Mutations in a minibinder against an Actinomycetota protein adenylyltransferase

The target is a protein adenylyltransferase from Actinomycetota, possibly a single domain of the full protein. Its site centres on a helix with exposed hydrophobic side chains, bordered by loops and by charged and polar residues from neighbouring helices.

Target sequence: MSWDKYVDANGVLRNLLGITDANRLSEAEADFTRRRIRELEVHPVQGEFDIAHLQAIHRYIAQDLVSWAGELRDVNIAKQQMFCPVGNLRSYADEIFRRLATHKFLQGLSREEFISRLTSFYGDVNALHPFREFNGRTQRVFFSQLAHNASSHIAWDRLKPEQNISASVASFGGQETLMRMMFDRLIDPWVT

Starting design, a three-helix minibinder of 64 residues: RPLTKQERLENESSDLQFKTFEAWMNGDKKKAKRYYKKYAKAVEKLVKFLKKIGKLEEYAIKDY

Backbone model:
């Protein structure tokens, strides 16, 4: 949570709905983002799987909620100050997405290679944390589109909250095993 | 105003995550490993609490 700019006097995220109650805002965030994400499942945001594509996805899913939808954060976040410092954000993002392009957007890989690469890039984008809020939802949509483009499918509906958190914590510590197991469970053996 | 239990647990995990990252950036692998273990344990406590009060899925969606 950043000082002042993104939140009101009570620490509630400033939003386009005029909501000042934290619980009401949380419910609205879930409802509006779920609707926009379902729309993207039918009509994906077009892009080249670079930072601009990630930003376009963020803009789409957060457009009803915040005026800064699609904008990279311009502050370090106190609660999440472990994520990429704002001064390095653009250069780190450019490096990640350049490598993604070098690996041909994970196309043409065996299932095991796909899961291995996906695990690594997912962790990199997670550590990048490029937006003030809605990073997880944006990132999951982005990698859903990437997987689809690589003739695969990530069944996010099989993801359990505990598994997601445990894999993410381990990935932060440089341990990719849990996240690899997570994606192995989410990716159908018949579609890679 | 006093912090809720959820806020205290969130702050604890965030502080330990920051100390882990800071130690890593300073090249102190031993300190980084020590703080990472504390961070992982703090997350386990937070997850257990969120599960007990029925907010784990909301938290995971919002923060992961």

All structures and binding outcomes described here are computed predictions, and none has been measured.

In the starting design, the binder's second helix lies along target I165, V169 and F172. Its first helix meets F172 and the target loop around M82, while its third helix and terminal residue reach target P161, I165, R137 and R140. Each mutant is made from, and compared with, the current lead, meaning the best design so far.

Mutant 1. I61V+Y64T is predicted to bind far more weakly than the starting design. Binder I61 originally rests against target R137, and Y64 covers target I165 and S168 while its backbone hydrogen-bonds to R140. The mutant cannot be placed reliably on the target. Its smaller side chains may leave this patch underfilled, but their effects cannot be separated.

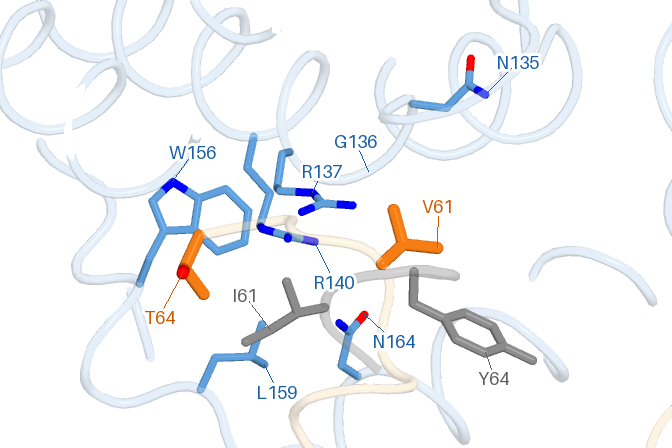
I61V+Y64T is overlaid on the earlier pose near target R137 and R140, with old side chains gray, new ones orange and target residues blue. Throughout, dashed lines are the polar contacts of just the one model drawn; the text goes by what most predictions agree on, which may be fewer bonds.

Mutant 2. Y36D+A60D comes out behind in the prediction, with no dependable binding pose. Binder Y36 lies against target V169, F172 and G173 and hydrogen-bonds to the V169 backbone, while A60 fits against target P161 and I165. Aspartate probably suits these largely nonpolar surfaces poorly, since burying an unpaired charge is costly.

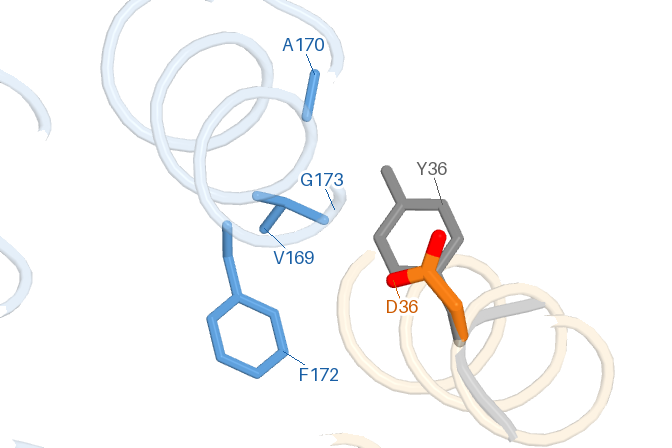
Y36D is overlaid on the earlier pose beside target V169, F172 and G173.

Mutant 3. F21R+Y59H is expected to hurt binding. In the current lead, binder F21 touches target M82 and binder Y59 touches target I165. More polar replacements may weaken this hydrophobic packing, although the mutant's placement is too uncertain to show how.

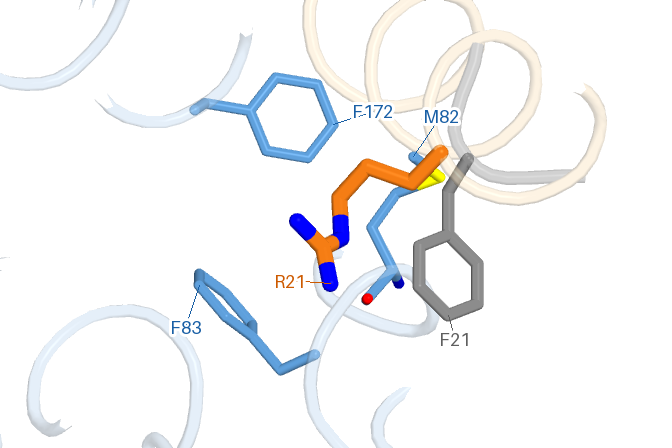
F21R is superimposed on the earlier pose near target M82, F83 and F172.

Mutant 4. Q17F gives a large predicted loss. The binder's glutamine sits against target M82 and F172, neighbours that might seem to invite an aromatic ring. Yet no reliable complex emerges, suggesting that rigid, bulky phenylalanine fits here less readily than flexible glutamine.

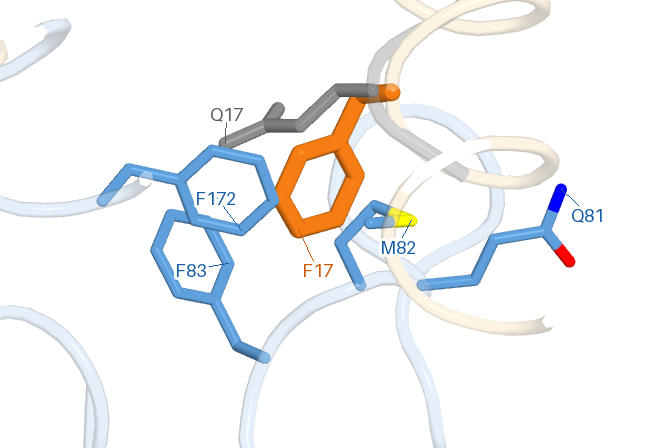
Q17F is overlaid on the earlier pose among target Q81, M82, F83 and F172.

Mutant 5. Y64F is predicted to bind much more tightly and becomes the current lead. Like tyrosine, binder F64 contacts target I165 and S168 and hydrogen-bonds through its backbone to R140. Elsewhere, binder F21 gains a contact with target F83. The unchanged partners at position 64 do not explain the gain; plausibly, the ring settles better without a hydroxyl that must shed water.

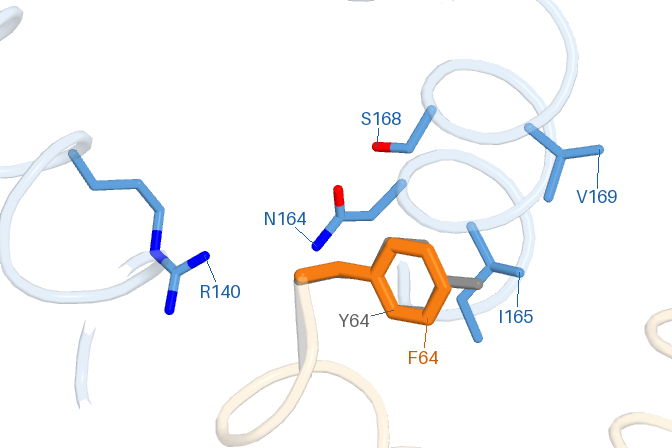
Y64F is shown with target R140, I165 and S168.

Mutant 6. Q17F+T20V falls far behind the current lead in the prediction. Binder Q17 and T20 both lean on target F172, whereas the mutant has no trustworthy pose. The result resembles that of Q17F alone, so it says little about valine.

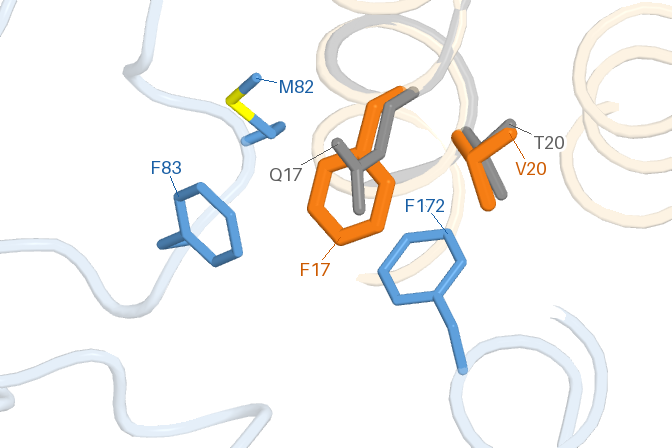
Q17F+T20V is laid onto the earlier pose near target M82, F83 and F172.

Mutant 7. A40Q+F64Y is predicted to weaken binding. Binder position 40 only grazes target V169 as either residue, and Y64 keeps the contacts of F64. Binder W24 gains contacts with target F172 and G173, without offsetting the loss. Given mutant 5, the restored hydroxyl is the likelier cause.

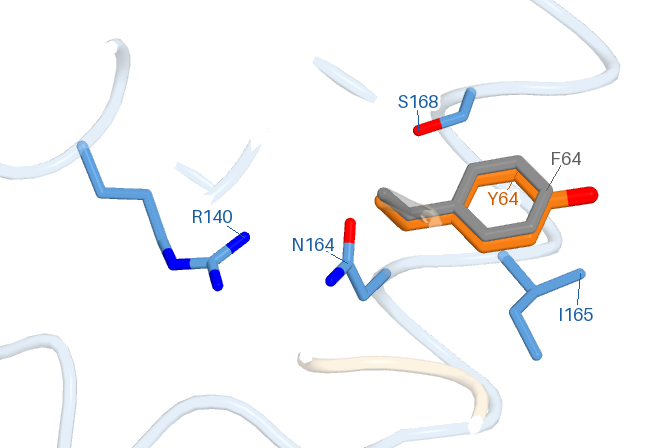
F64Y appears beside target R140, N164, I165 and S168.

Mutant 8. Q17F, now alone on the F64 background, is expected to hurt binding severely. Binder Q17 contacts target F172 in the current lead, and its replacement leaves the complex poorly defined. T20V is therefore not needed for a loss like that of mutant 6.

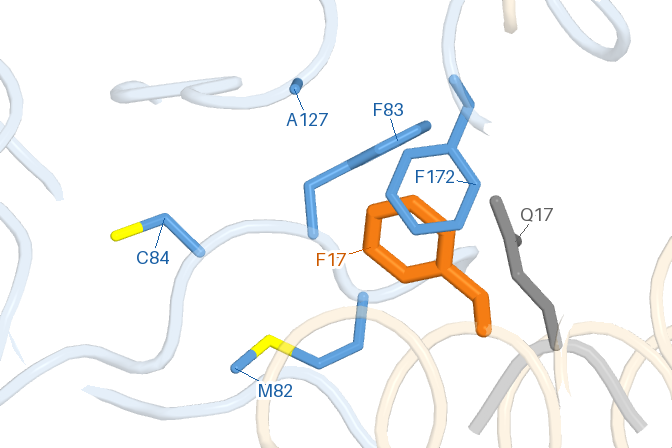
Q17F is shown with target M82, F83 and F172.

Mutant 9. E57R brings a large predicted loss and no credible pose. Binder E57 rests on target P161 without forming a salt bridge to the target, so its contact does not readily explain the result. Reversing the charge might disturb the third helix or its approach to a surface bearing target R137 and R140.

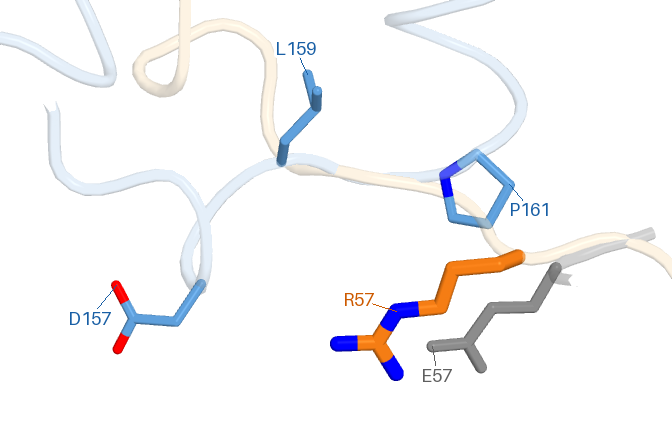
E57R is overlaid on the earlier pose near target D157, L159 and P161.

Mutant 10. Y59E+F64W is predicted to bind far more weakly. Both original binder rings lie against target I165, and the mutant's position is unresolved. Glutamate brings charge to a hydrophobic contact, and tryptophan may be too large for the space F64 occupies; either could be responsible.

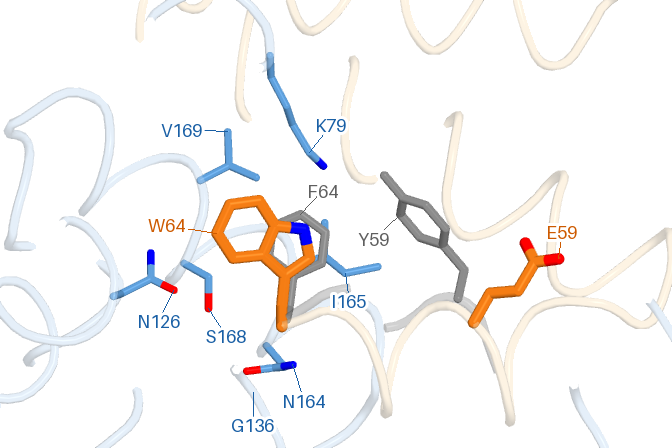
Y59E+F64W is drawn with target N164, I165, S168 and V169.

Mutant 11. Y39W+F64Y comes out behind in the prediction. Binder W39 still meets target V169 and F172, and position 64 keeps its partners. However, binder Q17 and T20 lose contact with target F172, as does binder F18 with target M82. The larger ring may displace the first helix, though F64Y alone could account for the loss.

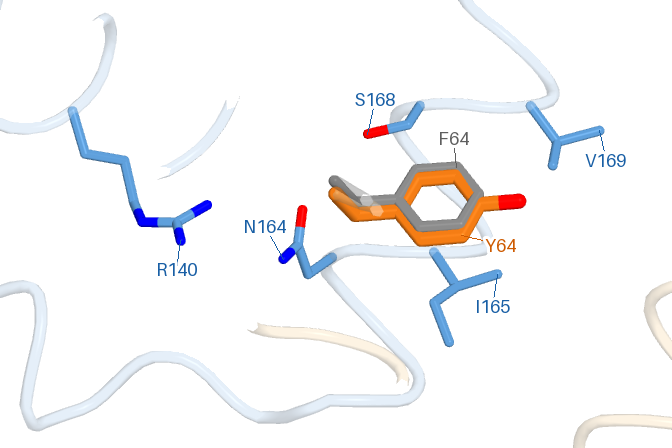
F64Y is shown near target R140, I165, S168 and V169.

Mutant 12. F18V+F64Y is predicted to weaken binding greatly. Binder F18 reaches target M82, but the shorter valine makes no lasting contact, while Y64 retains the contacts of F64. Lost packing on the target loop may add to the cost of the hydroxyl, although F18V is not tested alone.

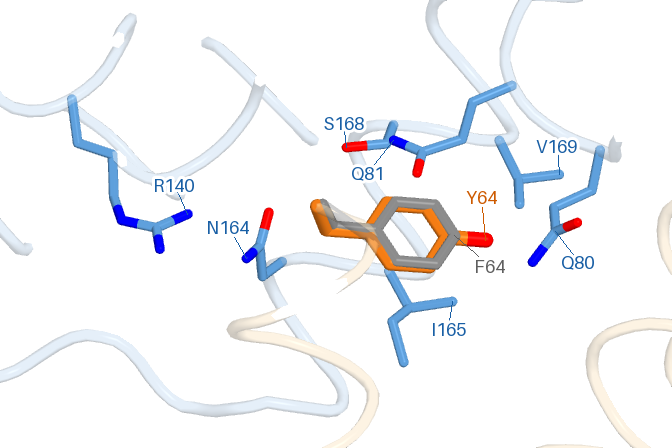
F64Y appears with target Q80, Q81, R140 and I165.

Mutant 13. I61V+K62Q gives a predicted loss. In the current lead, binder I61 lies against target R137 and makes a backbone hydrogen bond to R140, and binder K62 forms a salt bridge with target E29. Both replacements merely brush those partners, and binder F21 loses target F83. Shorter reach and the missing positive charge could each contribute.

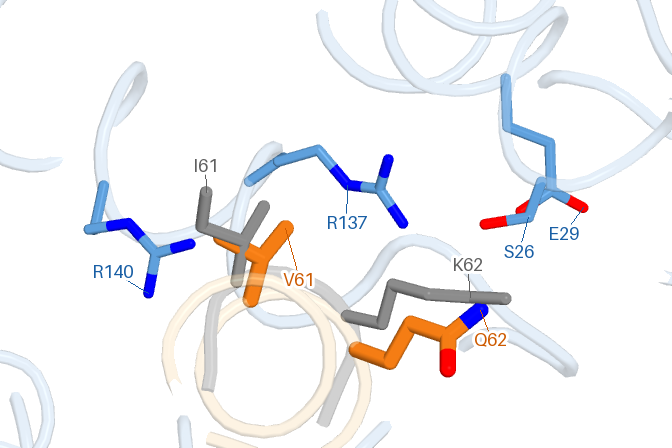
I61V+K62Q is shown with target S26, E29, R137 and R140.

Mutant 14. W24R+D63H is predicted to strengthen binding, and both mutations join Y64F in the current lead. Binder W24 has no persistent target contact, whereas R24 hydrogen-bonds to the backbone of target F172. Position 63 makes no stable contact before or after. The gain comes despite binder F18 losing target M82 and binder Y59 losing target I165. Arginine, a long hydrogen-bond donor suited to an exposed carbonyl at a helix end, is the plausible contributor, but no mutant isolates it.

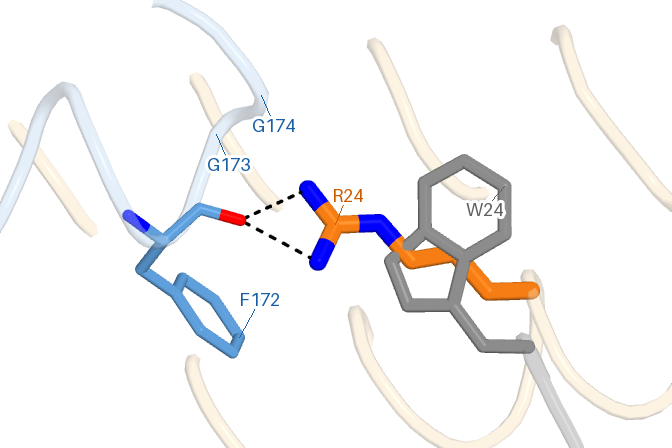
W24R is drawn beside target F172, G173 and G174.

Mutant 15. Q17F, on the background containing R24 and H63, is predicted to bind more weakly. This time a pose is defined: binder F17 keeps target F172 but exchanges M82 for F83, and binder R24 adds packing against F172. The ring can thus be accommodated, but apparently fits the junction of loop and helix less well than glutamine.

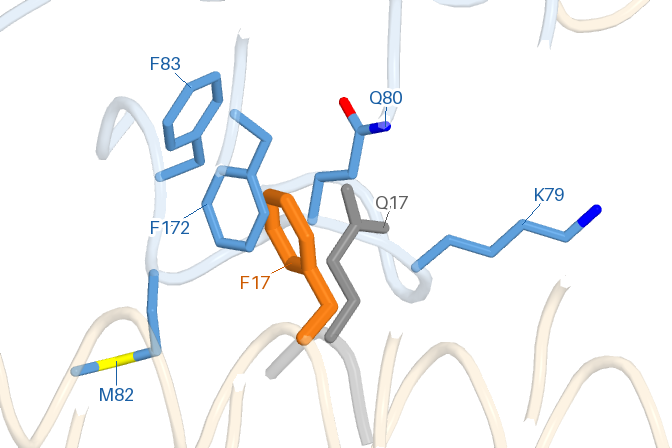
Q17F appears among target K79, Q80, M82, F83 and F172.

Mutant 16. A40L is expected to hurt binding. Binder A40 scarcely reaches target V169, and leucine makes fuller contact, but binder Y36 loses its own packing against that valine. The larger side chain seems to compete with a well-placed neighbour.

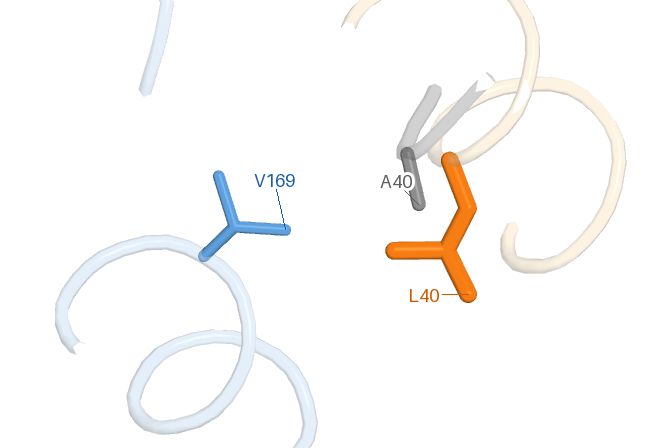
A40L is shown beside target V169.

Mutant 17. R34K+I61E leaves predicted binding about the same, and the current lead is retained. Binder position 34 has no sustained target contact in either form. E61 preserves isoleucine's packing against target R137 and its backbone hydrogen bond to R140, with no salt bridge appearing, and binder F21 gains target M82. Glutamate's methylene groups may supply the reach that valine lacks.

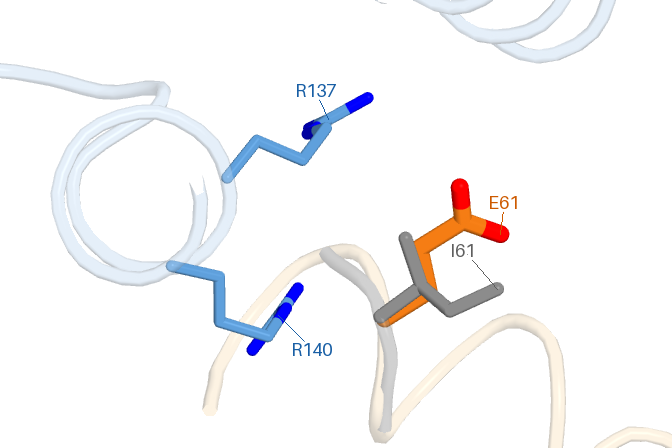
I61E is drawn with target R137 and R140.

Mutant 18. Q17F+T20V comes out behind the current lead in the prediction. Binder V20 touches target F172 as threonine does, while F17 keeps target M82 and F172 and adds Q81 and F83. These broader contacts do not explain the loss, but the result agrees with every other mutant containing Q17F.

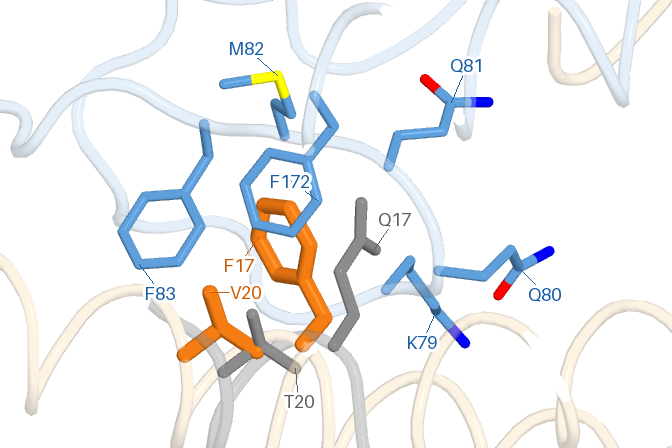
Q17F+T20V is shown with target Q81, M82, F83 and F172.

The best design overall is mutant 14, which carries W24R+D63H+Y64F relative to the start. It is predicted to bind far more tightly than the starting design, and its interface is modelled with confidence.

Final sequence: RPLTKQERLENESSDLQFKTFEARMNGDKKKAKRYYKKYAKAVEKLVKFLKKIGKLEEYAIKHF

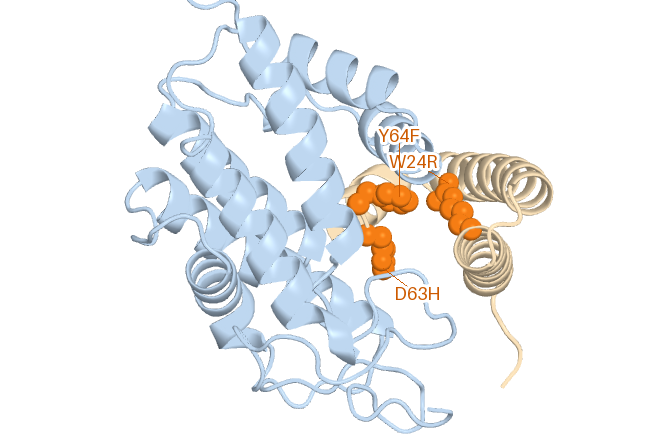
The whole final complex shows the target in pale blue, the binder in pale orange and the side chains that differ from the start as orange spheres.

The predictions favor a binder that covers the target helix from P161 to F172 with closely fitted, mostly nonpolar side chains. Binder Y36, Y39 and V43 surround target V169, while binder V47, L56 and A60 cover the patch formed by target P161 and I165. The clearest preference is for phenylalanine over tyrosine at binder position 64, against target I165 and S168. On the binder's first helix, flexible Q17 and small T20 meet target F172, and aromatic F18 reaches the adjacent loop.

Around this core, the favored design places polar partners: binder R24 at the backbone of target F172, binder K51 and K62 opposite target E162 and E29, and binder E58 at target S26. Binder position 61 appears to need enough length to reach target R137, which isoleucine and glutamate both provide.

The predictions argue against phenylalanine at binder position 17, leucine at 40 and arginine at 57. Evidence from paired mutations, which is less certain, also discourages aspartate at 36 or 60, valine at 18 or 61, polar replacements for F21 or Y59, removal of the charge at 62, and threonine or tryptophan at 64. At this site, added hydrophobic bulk or extra contacts alone do not ensure tighter predicted binding.